# Mutating a minibinder against a DUF5591 domain-containing protein

The target, a DUF5591 domain-containing protein: MQCPPLYGERIIKREGEDPFKHPVVRKWYEILLNEWKSIKPYAVLLPCTSIKPYHLSRTHKLAYAIMRGFEEKVQFYSVSEPMLLVPREYEDCYPFNSYDYPPSMMTKEERVEFVELLAKVLINVRNMHTHIIGILPKHHYSVVKEASEIAGVNINLYPYGRLPFKTISEVLNNLKEMMKARHT

The starting binder: MSRLTEEEREEIREVLKEGDGSAFELKDIADEQADELTEEDRAFIRNEADEYLNTPEGIKIREKYKRR

The two are predicted to dock like this:
Amino acid sequence: MQCPPLYGERIIKREGEDPFKHPVVRKWYEILLNEWKSIKPYAVLLPCTSIKPYHLSRTHKLAYAIMRGFEEKVQFYSVSEPMLLVPREYEDCYPFNSYDYPPSMMTKEERVEFVELLAKVLINVRNMHTHIIGILPKHHYSVVKEASEIAGVNINLYPYGRLPFKTISEVLNNLKEMMKARHT
Amino acid sequence: MSRLTEEEREEIREVLKEGDGSAFELKDIADEQADELTEEDRAFIRNEADEYLNTPEGIKIREKYKRR
Repeated sequence: MQCPPLYGERIIKREGEDPFKHPVVRKWYEILLNEWKSIKPYAVLLPCTSIKPYHLSRTHKLAYAIMRGFEEKVQFYSVSEPMLLVPREYEDCYPFNSYDYPPSMMTKEERVEFVELLAKVLINVRNMHTHIIGILPKHHYSVVKEASEIAGVNINLYPYGRLPFKTISEVLNNLKEMMKARHT
Repeated sequence: MSRLTEEEREEIREVLKEGDGSAFELKDIADEQADELTEEDRAFIRNEADEYLNTPEGIKIREKYKRR
């Protein structure tokens, strides 16, 4: 899979500028809304991590290891401020591999815009995927839940409290068993 | 008062044994999940992570991720 045609500075930071208005980020929104396609029936939303690219994180390594053998059926996305959703295939691509936006610094105004944009993306996700789950910390759970309500999209959300690892294991192993029962 | 269970404490130690970026990821989780953790819990996580990061292997990981 080739990277999307996004070019620019090495790192997009929250640094006195609004990353939601950054030209590369706005172009990504256009690509995500108008060009991104997946044929996989299942979608799994994971949180972004400070470890970049995401697949190097323990959180993502665990999720991908559990779903090994089901890659053709499961589309992974990372929920990301300001990137909305980042497909697994693009985790190594600029700007997804290098941006720096602490979720705790999101303003109320930024949250409103993020939720509205994410709702539009979730309509597309529903159209591409027949079963959608999210395994998310409270912050991302809150934002995705609100966006899904605006979009009228049913997502099975599994918030976790302190640590992600047990919740990821339980939820994804259950998904895998469901998939085996449906596809045997 | 701690909210982490002994099972969660052991899980943290097991995750650190995986090496690579796990110590930094756990430190970031401690910061990001502050509402779910007490000061004691956050100190435990940071101390365990720092203990790993001060090993010879941990020093290489700090260089790999360009973090302290």

All structures and effects on binding described here came from prediction, and none was measured in a laboratory.

1. Changing the binder's E to K at position 14 and R to K at position 46 made predicted binding stronger. Neither site, in helices 1 and 3 respectively, touched the target steadily before or after. Binder residues S2, R3 and L4 newly engaged target R162, though any link to the mutations was unclear. This variant became the reference.

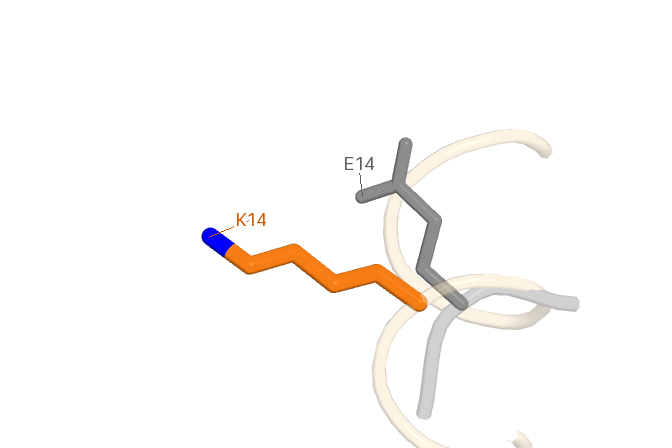
E to K at position 14, with no target residue near enough to draw; close-ups show old side chains in gray, new ones in orange and target residues in blue. Only one of the repeated predictions is pictured each time, with dashes for its possible hydrogen bonds; a bond that most other predictions lack is treated as absent in the text.

2. With S to N at position 22 and I to V at position 61, the variant outperformed the reference in silico. In helix 2, N22 rested against target R58, which serine had only grazed, and binder E18 gained a salt bridge to that arginine. This may have outweighed losing the N-terminal contacts with target R162. Position 61 stayed off the interface, and both mutations were carried forward.

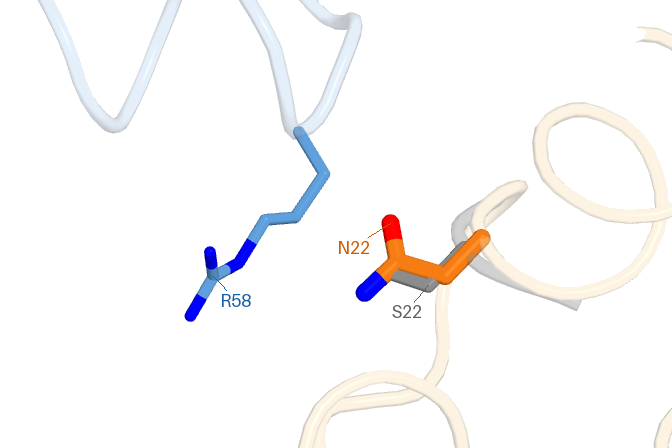
S to N at position 22, with target R58.

3. E to A at position 25 and R to G at position 67 left predicted binding far weaker, with no reliable placement of the binder. From helix 2, E25 had hydrogen-bonded to target T59 and the backbone of R58 and T59, whereas R67 had only brushed target S50. Alanine's inability to make those bonds seemed the likelier cause.

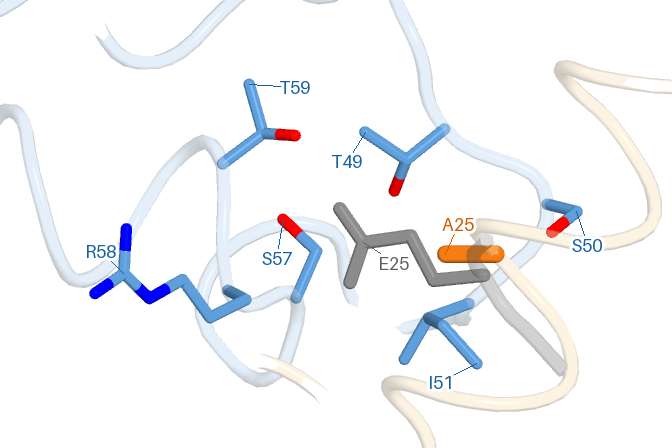
E to A at position 25, overlaid on the earlier pose, with target T49, S50, I51, S57, R58 and T59.

4. The variant with E to I at position 11 and E to D at position 25 underperformed badly in silico. I11 preserved the contact with target F165. D25 still bonded to the backbone of target R58 but no longer to T59, suggesting that the shorter carboxylate lacked the necessary reach.

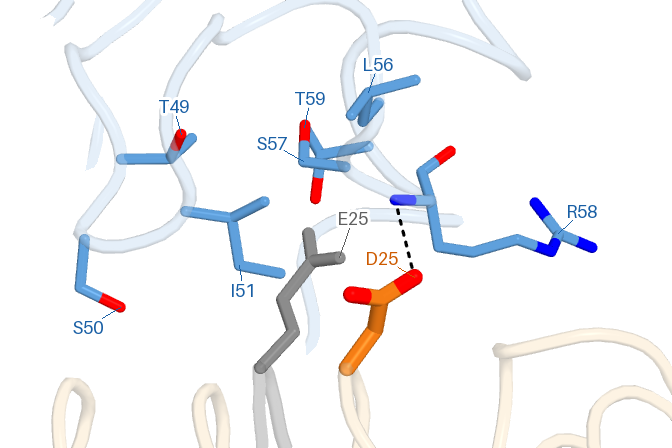
E to D at position 25, with target T49, S50, I51, L56, S57, R58 and T59.

5. After E to R at position 8 and E to Q at position 32, predicted binding was much weaker. In helix 1, a salt bridge to target R162 gave way to a presumably repulsive pairing of arginines. Q32 reached target C48, P137, H139 and H140, which glutamate had not, but the pose shifted and helix 1 lost contacts with target R58, L163 and F165.

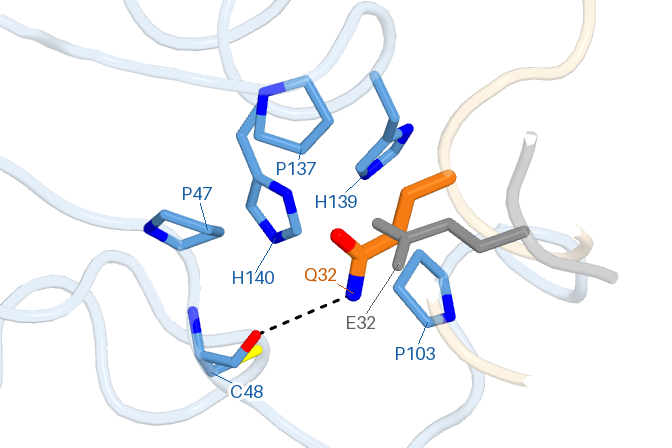
E to Q at position 32, with target P47, C48, P103, P137, H139 and H140.

6. N to D at position 54 and V to I at position 61 weakened predicted binding sharply and left the pose uncertain. Neither site had touched the target steadily, so contacts offered no explanation. Isoleucine at 61 had been tolerated earlier, casting some suspicion on the new charge in helix 3.

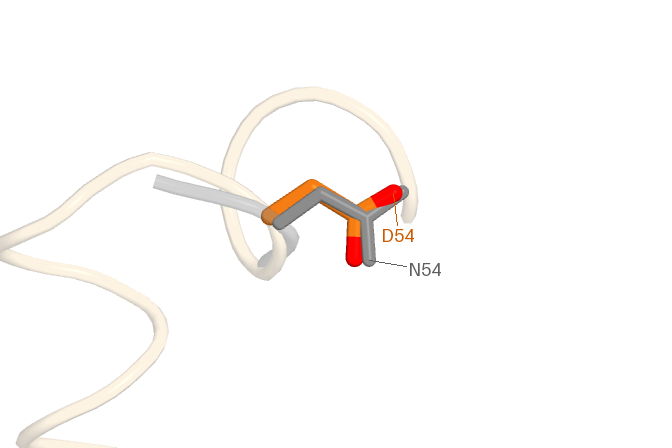
N to D at position 54, overlaid on the earlier pose, with no target residue near enough to draw.

7. Combining I to V at position 12 with E to F at position 32 gave stronger predicted binding. V12 maintained helix 1's contact with target L163. In helix 2, where E32 had made no lasting contact, F32 lay against target P103, a plausible gain since aromatic rings pair well with proline. The binder's S2 and R3 also bonded to target R162, while Q33 lost its bond to target G161. Neither mutation was tested alone, and together they became the new reference.

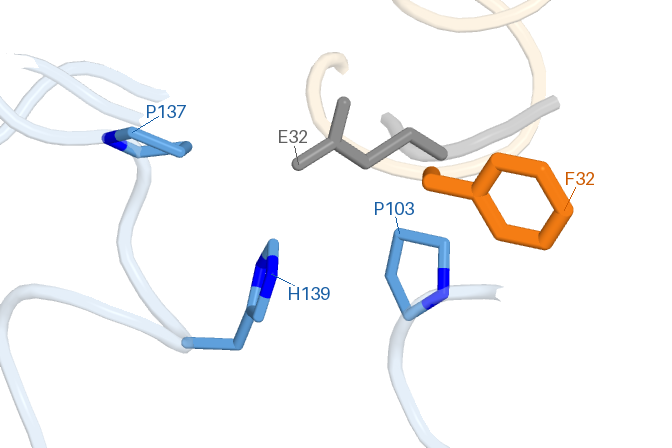
E to F at position 32, with target P103, P137 and H139.

8. Mutating R to Q at position 3 and I to V at position 29 produced a variant that underperformed in silico. The backbone bond from position 3 to target R162 survived. In helix 2, V29 still met target P164 and added L163, so these contacts did not account for the decline.

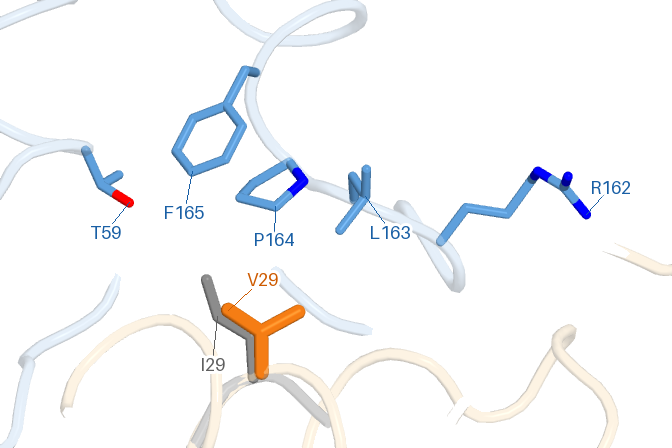
I to V at position 29, with target T59, R162, L163, P164 and F165.

9. N to V at position 22 and F to L at position 32 made predicted binding far weaker. V22 remained against target R58, but without a polar amide. L32 kept target P103 and added P137, H139 and H140. As with Q32, extra contacts near these histidines accompanied a poor result, perhaps reflecting a less favorable seating of helix 2.

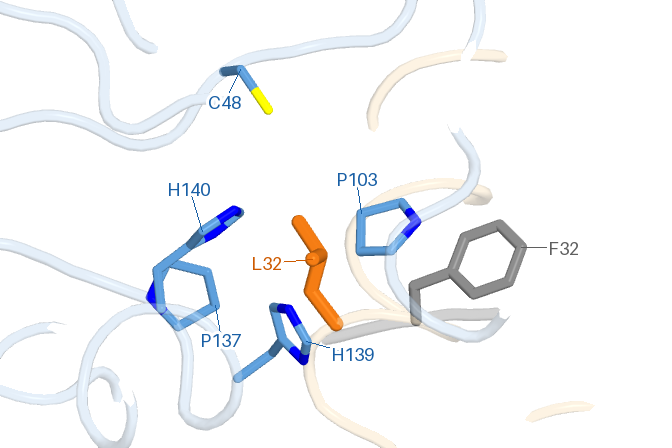
F to L at position 32, with target C48, P103, P137, H139 and H140.

10. With L to Q at position 4 and R to H at position 67, predicted binding was much weaker and no dependable pose emerged. In the reference's terminal loops, L4 had skimmed target R162 and R67 had hydrogen-bonded to target S50. Histidine may have been too short for that bond, though such modest contacts hardly explained so large a drop.

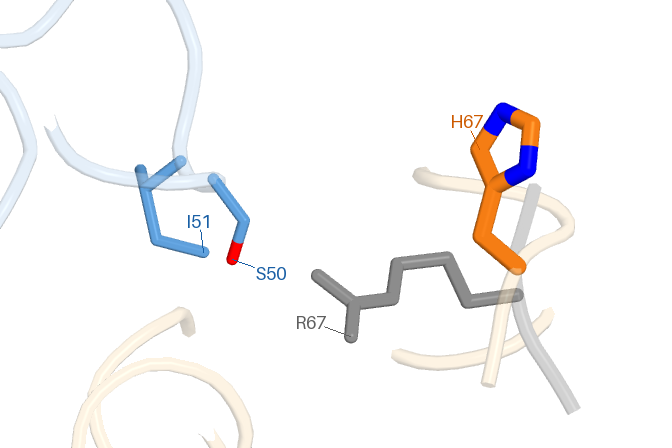
R to H at position 67, overlaid on the earlier pose, with target S50 and I51.

11. The pairing of L to M at position 4 and D to R at position 20 heavily underperformed the reference in silico. M4 stayed marginal to the interface. In the loop after helix 1, D20 had formed a salt bridge with target K61, and arginine probably repelled that lysine instead. Binder E8 and V12 also lost touch with target L163.

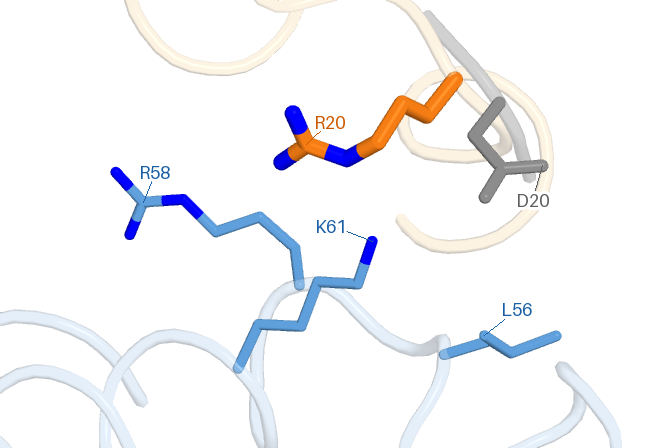
D to R at position 20, with target L56, R58 and K61.

12. Following V to D at position 15 and E to Q at position 36, predicted binding was far weaker. V15 had touched target R58 and F165, but D15 kept only F165, an unsuitable neighbor for a carboxylate. In the loop after helix 2, neutral Q36 gave up glutamate's salt bridges to target K138 and R162 and its backbone bond to G161. Either change could have been costly.

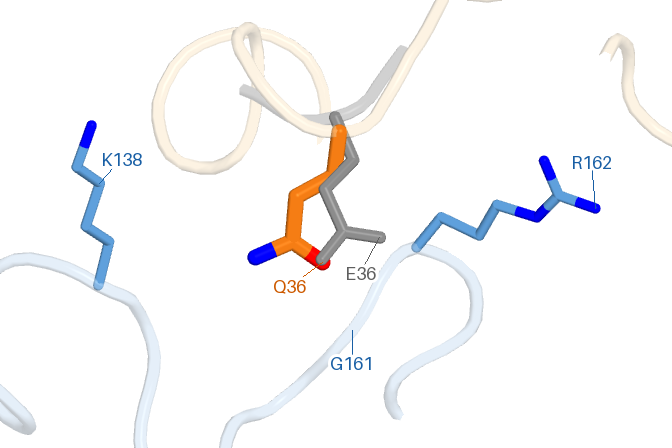
E to Q at position 36, with target K138, G161 and R162.

13. F to I at position 24 and R to N at position 67 also gave much weaker predicted binding. I24, in helix 2, sat more closely against target I51 than phenylalanine had, but N67 lost the hydrogen bond to target S50. Binder E8 and V12 parted from target L163, so a local gain may have been offset across the interface.

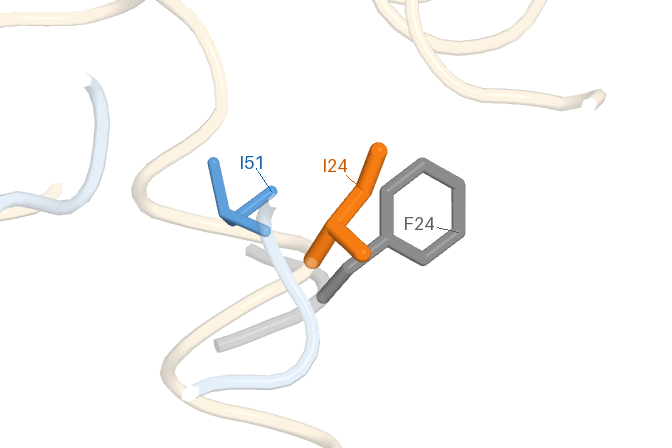
F to I at position 24, with target I51.

14. Carrying L to M at position 26 and E to T at position 36, this variant underperformed in silico. M26 retained helix 2's hydrophobic contact with target F165. Short, uncharged T36 only skirted target K138, G161 and R162, making the lost salt bridges a likely cause.

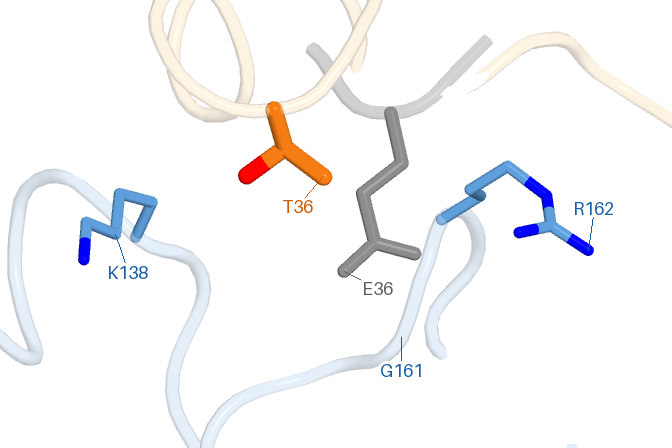
E to T at position 36, with target K138, G161 and R162.

15. E to Q at position 11 and E to I at position 25 weakened predicted binding greatly, and the binder could not be placed with confidence. Glutamine could plausibly have matched E11's contact with target F165, but isoleucine had no polar group to replace E25's bonds to target R58 and T59.

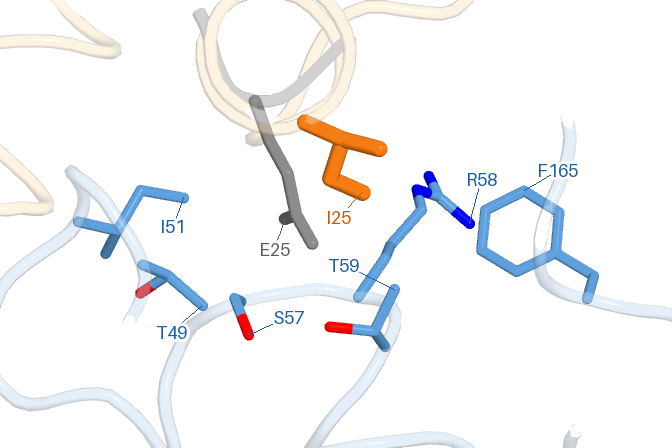
E to I at position 25, with target T49, I51, S57, R58, T59 and F165.

16. With E to R at position 25 and A to L at position 34, the variant underperformed severely in silico and lacked a trustworthy pose. Arginine put a hydrogen-bond donor where the backbone of target R58 and T59 apparently needed an acceptor. Leucine might also have crowded target R162, against which the loop residue A34 had rested.

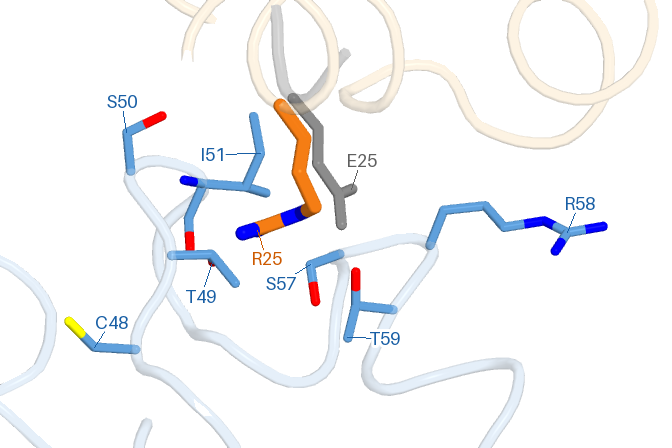
E to R at position 25, overlaid on the earlier pose, with target C48, T49, S50, I51, S57, R58 and T59.

17. G to F at position 21 and E to Y at position 36 resulted in far weaker predicted binding. F21 met target I51 and L56, where glycine had only grazed I51, but may have strained its loop. Y36 lay against target K138 without either salt bridge, again suggesting that this position needed a negative charge.

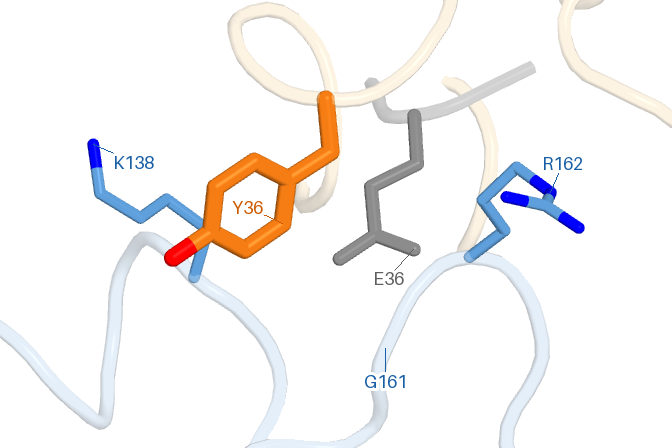
E to Y at position 36, with target K138, G161 and R162.

The best design was variant 7, which far outperformed the starting binder in silico and had a confidently predicted interface. It differed from the start by carrying V12, K14, N22, F32, K46 and V61.

Its sequence: MSRLTEEEREEVRKVLKEGDGNAFELKDIADFQADELTEEDRAFIKNEADEYLNTPEGIKVREKYKRR

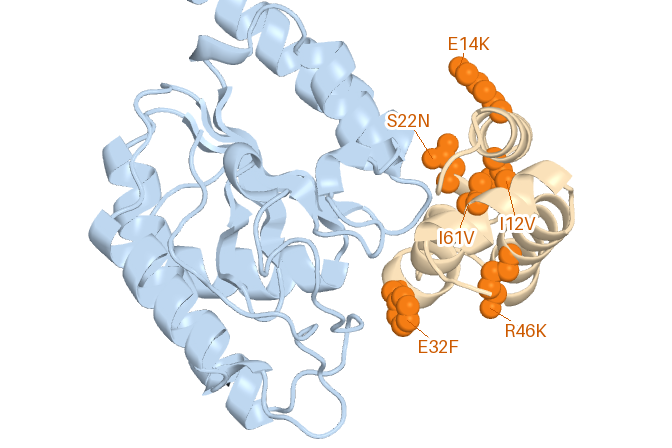
The final complex, with the target in pale blue, the binder in pale orange and side chains that differ from the start as orange spheres.

For this target, the predictions favored a binder with acidic side chains facing its basic residues: E8 toward target R162, E18 toward R58, D20 toward K61, and D35 and E36 toward K138, with E36 also reaching R162. The most consistent preference was for binder E25, a carboxylate long enough to bond with target T59 and the adjoining backbone. Alongside these, they favored nonpolar V12, V15, L26 and I29 against target L163, P164 and F165, aromatic F32 on target P103, N22 beside target R58, and R67 within reach of target S50.

The predictions argued against replacing binder E25 or R67, neutralizing E36, reversing the charge at 8 or 20, or making position 15 acidic. Because mutations always came in pairs, these remained inferences, firmest where different substitutions agreed. Added contacts alone were a poor guide to predicted binding, especially when existing salt bridges or hydrogen bonds were lost.